Scientist: The target is 2,3-bisphosphoglycerate-dependent phosphoglycerate mutase from Deinococcus: MELLLIRHAQSLNNHLTGDPEYAARRQADPPLTELGRQQALRLASWAADDPFCQRITHLHTSLTTRAVQTAAPLARALGLSVHGLTEAYECGGLNSGPDGGFAPVMGRDHVSLQIDCPDLLWPDEIRGQAWEGGGEPWDPTGFAGRAANVSRHLRRVADEADVVALITHHDFAQYLIAELLGLPALHGEGLTFRLNNTATAHIELIPDPSGSDRRVLHWVNRTAHLTPDLLTL

The starting minibinder has 80 residues: MAKDFKADIELEIKNGDTVVTVKHKDGKATAEVSPGSKVTVKEEDDSVLVEIEFPSGSKLFLNIKENDKGEVEVEVSFKR

Where do they meet?

Colleague: Binder strands 3 and 7 pair with the target's backbone around Thr192 and Leu217, beside a largely hydrophobic stretch from Leu181 to Leu191. Residues numbered above 80 are the target's; the others here are the binder's. All structures and outcomes are computed, not measured.

Scientist: The binder's Phe54 rests against the target's Leu186, Glu189 and Leu191. Would ordering F54N give me a better binder?

Colleague: No, a worse one is predicted. The mutant has no reliable placement, plausibly because a small polar amide cannot cover those leucines.

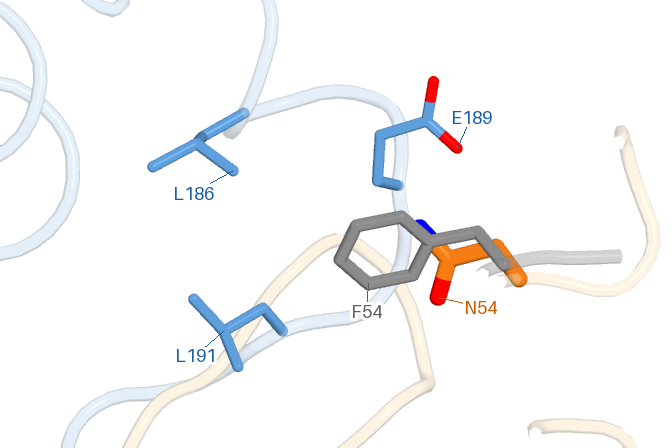
F54N overlaid on the parent's pose near Leu186, Glu189 and Leu191, with the old side chain gray, the new orange and target residues blue. Dashes in these pictures mark polar contacts in a single prediction; the text goes by what most predictions agree on, which may be fewer bonds.

Scientist: Would F54V/E71A hurt binding? It changes the same phenylalanine, plus Glu71, which grazes His218.

Colleague: Yes, it's predicted to hurt, and the docking is again uncertain. Valine may be too short, though neither swap is tested alone.

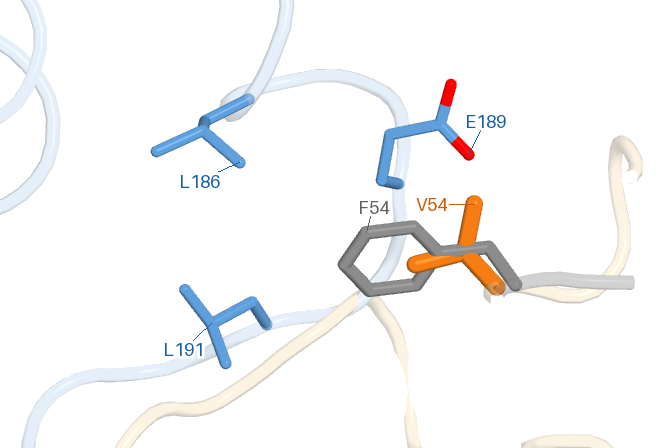
F54V overlaid on the parent's pose near Leu186, Glu189 and Leu191.

Scientist: Glu32 pairs backbones with Thr192 and forms a salt bridge with Arg194; Val74 pairs with and leans on Leu217. Is E32M/V74I harmful or helpful?

Colleague: Very helpful, by prediction, and this becomes the parent sequence. Both pairings persist, the salt bridge goes, and binder Val33 now meets Leu191. Methionine may suit the strand better, and isoleucine may fill more space at Leu217, but this mutant cannot divide the credit.

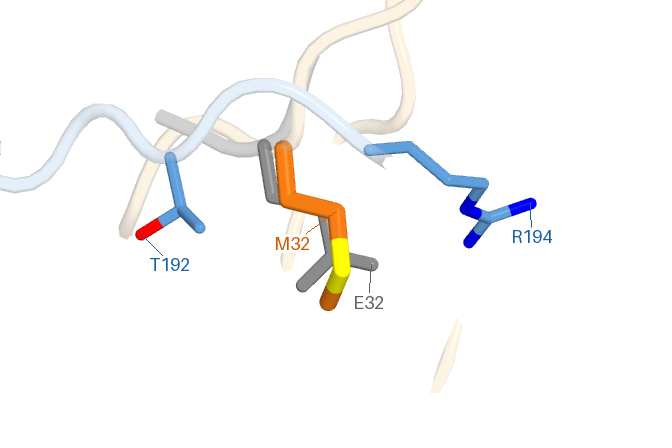
E32M beside Thr192 and Arg194.

Scientist: Glu75 forms a salt bridge with Arg214. Would E75F give me a better binder?

Colleague: Yes, a better one is expected, so it joins the parent sequence. Phe75 lies against Val216, while binder Val76 reaches Leu217 and Arg80 bridges to Glu189. Covering nonpolar surface seems worth more here than the old charge pair.

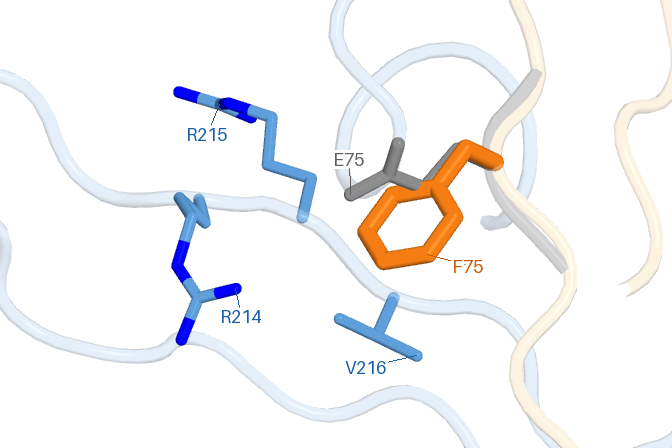
E75F with Arg214, Arg215 and Val216.

Scientist: Phe78 nestles against Pro184, Leu186 and Glu189. Would F78M hurt?

Colleague: Yes, it's predicted to hurt badly. Methionine keeps Leu186 and Glu189 but loses Pro184, and binder Leu60 parts from Leu183. This target loop probably favors a broad, rigid ring.

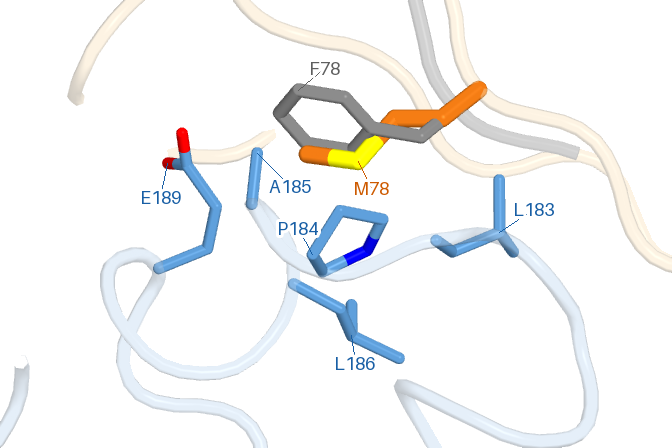
F78M among Leu183, Pro184, Leu186 and Glu189.

Scientist: Ser77 only brushes Leu183. Is S77N harmful or helpful?

Colleague: Neither, the predictions say, so the parent sequence stays. Asparagine is similarly peripheral, which may be why. The Arg80 salt bridge disappears without evident cost.

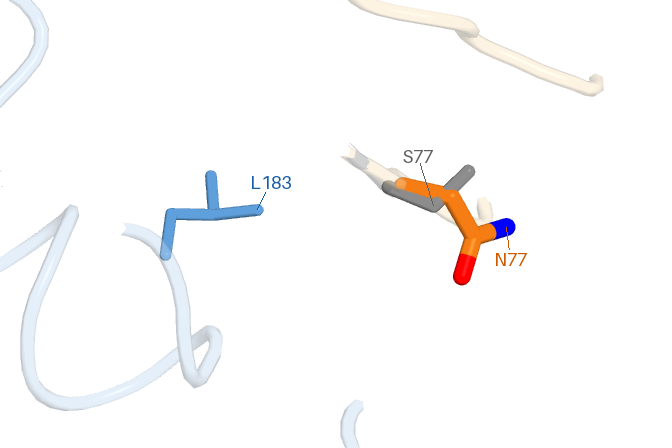
S77N beside Leu183.

Scientist: Val33 touches Leu191. Would ordering V33L improve my binder?

Colleague: No, it's modelled as worse. Leucine still touches Leu191, but binder Val76 loses Leu181. Perhaps the longer, unbranched stem of leucine shifts how the sheet sits.

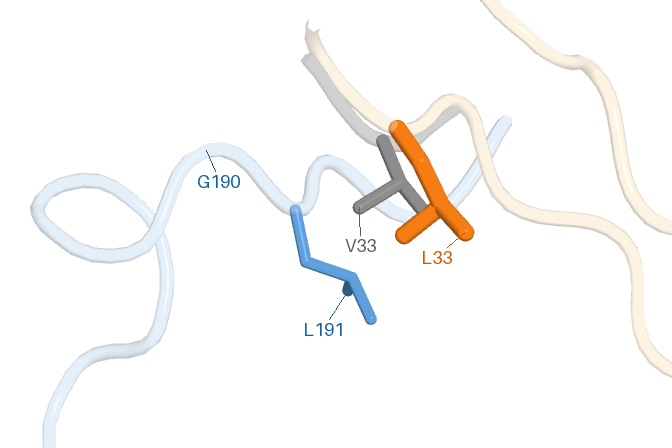
V33L near Gly190 and Leu191.

Scientist: Ala31 sits against Leu191 and Phe193. Would A31Q weaken binding?

Colleague: No real effect is predicted, and alanine stays. Gln31 makes backbone hydrogen bonds with Arg194 and Val220 and also bonds to Asn221, while binder Lys28 and Thr30 lose their backbone pairings. Gains and losses may cancel.

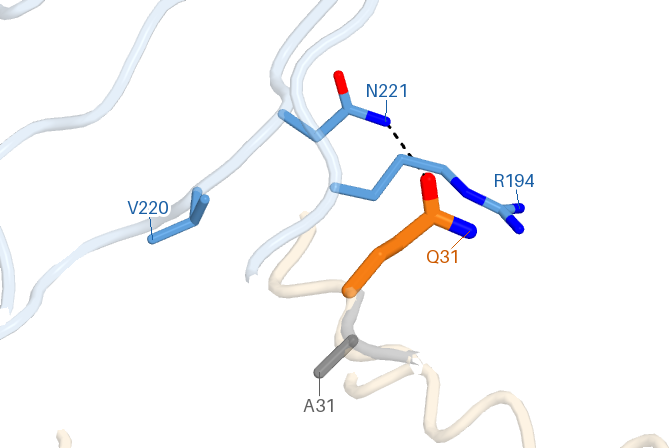
A31Q near Arg194, Val220 and Asn221, with the parent overlaid on the mutant's pose.

Scientist: Met32 pairs backbones with Thr192. Is M32G harmful or helpful?

Colleague: Very harmful, by prediction, with no dependable bound arrangement. Glycine's flexibility probably undermines the strand that does the pairing.

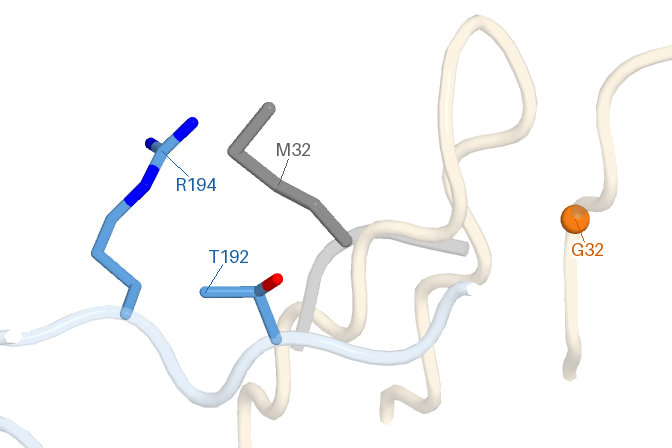
M32G overlaid on the parent's pose near Thr192 and Arg194.

Scientist: Thr30 pairs with and rests on Arg194, and Met32 pairs with Thr192. Would T30S/M32E make a better binder?

Colleague: No, a worse one is expected. Glu32 regains its Arg194 salt bridge, but Ser30 only skims the target. Both swaps may weaken the strand, and either could be responsible.

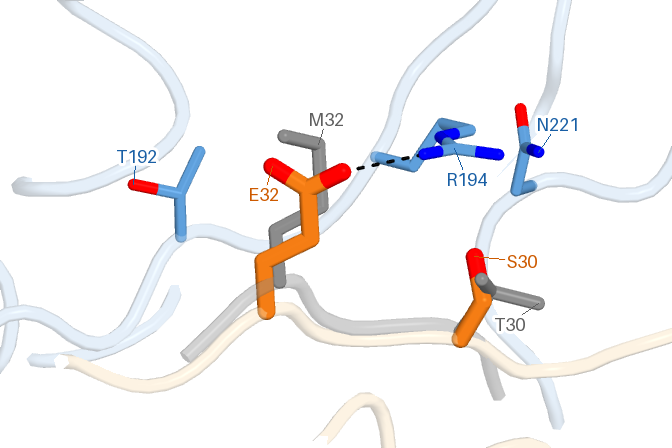
T30S/M32E with Thr192, Arg194 and Asn221.

Scientist: Asp26, in a loop, hydrogen-bonds through its backbone to Arg222. Would D26L hurt?

Colleague: Yes, it's predicted to hurt. That bond survives, but binder Val76 loses Leu181 and Leu217. Aspartate may support the turn better than leucine.

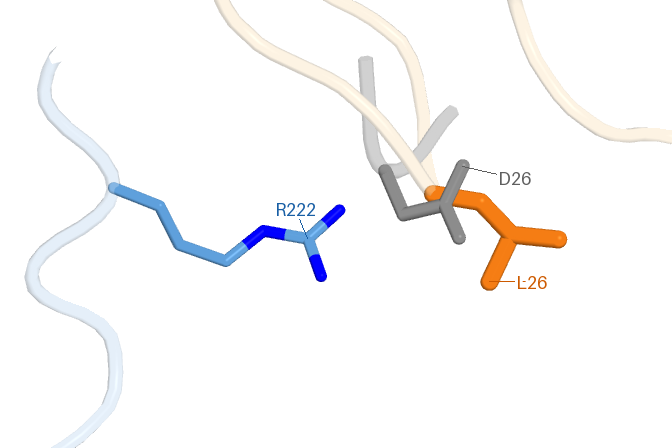
D26L beside Arg222.

Scientist: Ser34 lies against Gly190, their backbones hydrogen-bonded. Is S34M harmful or helpful?

Colleague: Harmful, as modelled. Methionine keeps both interactions, so the contacts don't explain it.

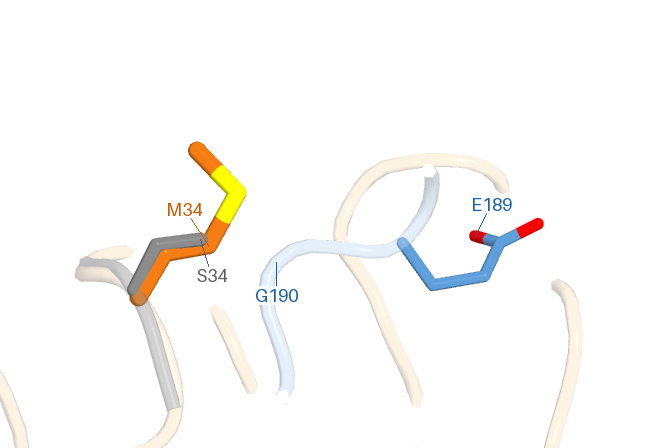
S34M near Glu189 and Gly190.

Scientist: Arg80 has that salt bridge to Glu189. Would ordering R80M get me a better binder?

Colleague: No, a much worse one is predicted. Met80 merely grazes Ala185, Phe78 trades Pro184 for Leu183, and Leu60 loses Leu183. Since S77N drops the bridge harmlessly, the disturbed packing may matter more.

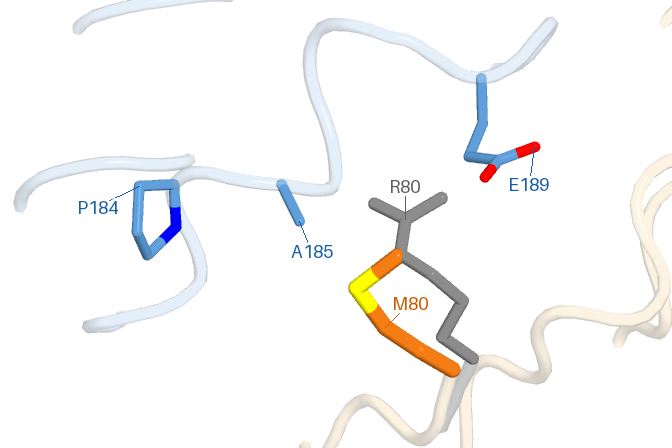
R80M with Pro184, Ala185 and Glu189.

Scientist: Ala31 contacts Leu191 and Phe193; Glu73 touches Val216 and sits near the similarly charged Glu204. Would A31R/E73Q hurt?

Colleague: Yes, it's expected to hurt. Gln73 keeps Val216 without the charge conflict, but Arg31, while pairing backbones with Arg194 and Val220, brings positive charge close to Arg194. Repulsion would fit with neutral glutamine being tolerated at 31, though the swaps aren't separated.

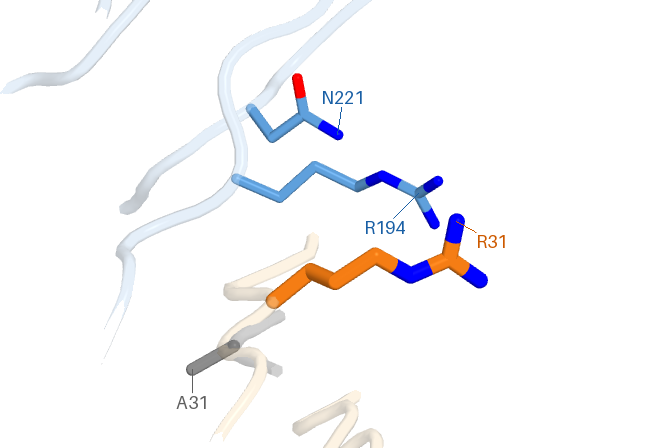
A31R near Arg194 and Asn221, with the parent overlaid on the mutant's pose.

Scientist: Lys28 pairs backbones with Val220. Is K28H harmful or helpful?

Colleague: Harmful, according to the prediction. The pairing holds, while Val76 loses Leu181 and Arg80 its salt bridge. Nothing local accounts for those changes.

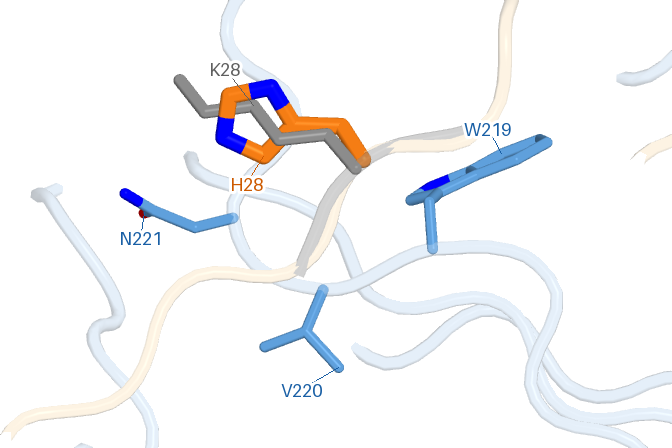
K28H with Trp219, Val220 and Asn221.

Scientist: Leu11 has no consistent target contact, and Phe78 covers Pro184, Leu186 and Glu189. Would L11F/F78R give me a better binder?

Colleague: No, it's computed to be far worse. Phe11 stays off the interface. Arg78 touches Ala185 and bridges to Glu189 but gives up Pro184 and Leu186. Losing the ring is the likely cause, as with F78M, though L11F may contribute.

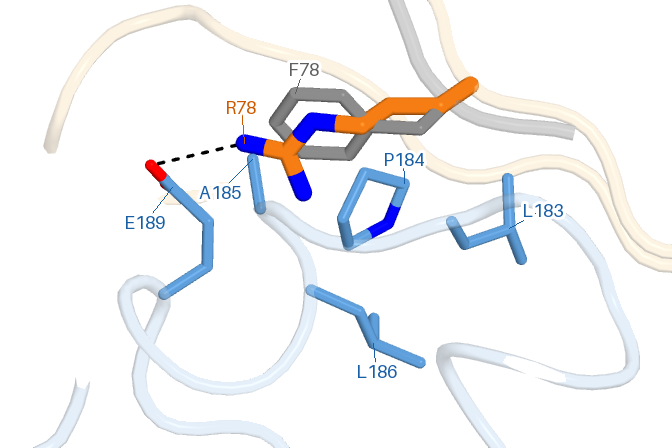
F78R among Pro184, Ala185, Leu186 and Glu189.

Scientist: Which design comes out best overall?

Colleague: E32M/V74I/E75F, which has a confidently modelled interface and is predicted to bind far better than the start: MAKDFKADIELEIKNGDTVVTVKHKDGKATAMVSPGSKVTVKEEDDSVLVEIEFPSGSKLFLNIKENDKGEVEIFVSFKR

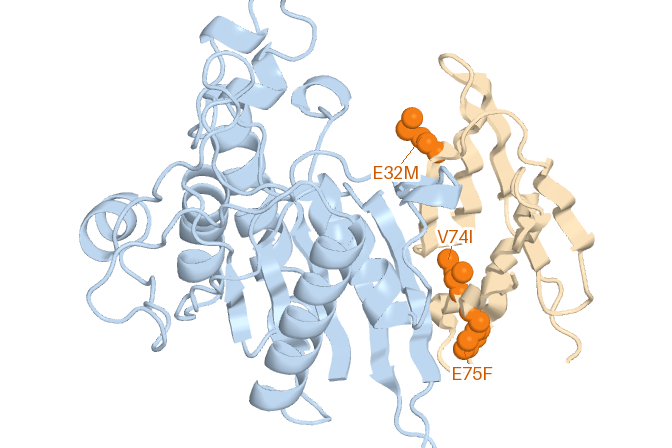
The final complex, with the target pale blue, the binder pale orange and side chains that differ from the start as orange spheres.

Scientist: So what does this target want from a binder?

Colleague: The predictions favor two well-formed strands with hydrophobic side chains alongside. Binder positions 28, 30, 32 and 34 pair backbones with the target's Val220, Arg194, Thr192 and Gly190, and position 74 pairs with Leu217. The preferred combination has threonine at 30, methionine at 32, valine at 33 and isoleucine at 74. Phenylalanine does best at 54, against Leu191, at 75, against Val216, and at 78, against Pro184 and Leu186.

They also favor keeping Asp26, Lys28, Ser34 and especially Arg80, so adding hydrophobicity everywhere is no recipe. Glutamine at 31 and asparagine at 77 are tolerated. They argue against glycine at 32, removing the rings at 54 or 78, trading hydrophobic contact for a salt bridge and, more tentatively, putting positive charge at 31 beside Arg194.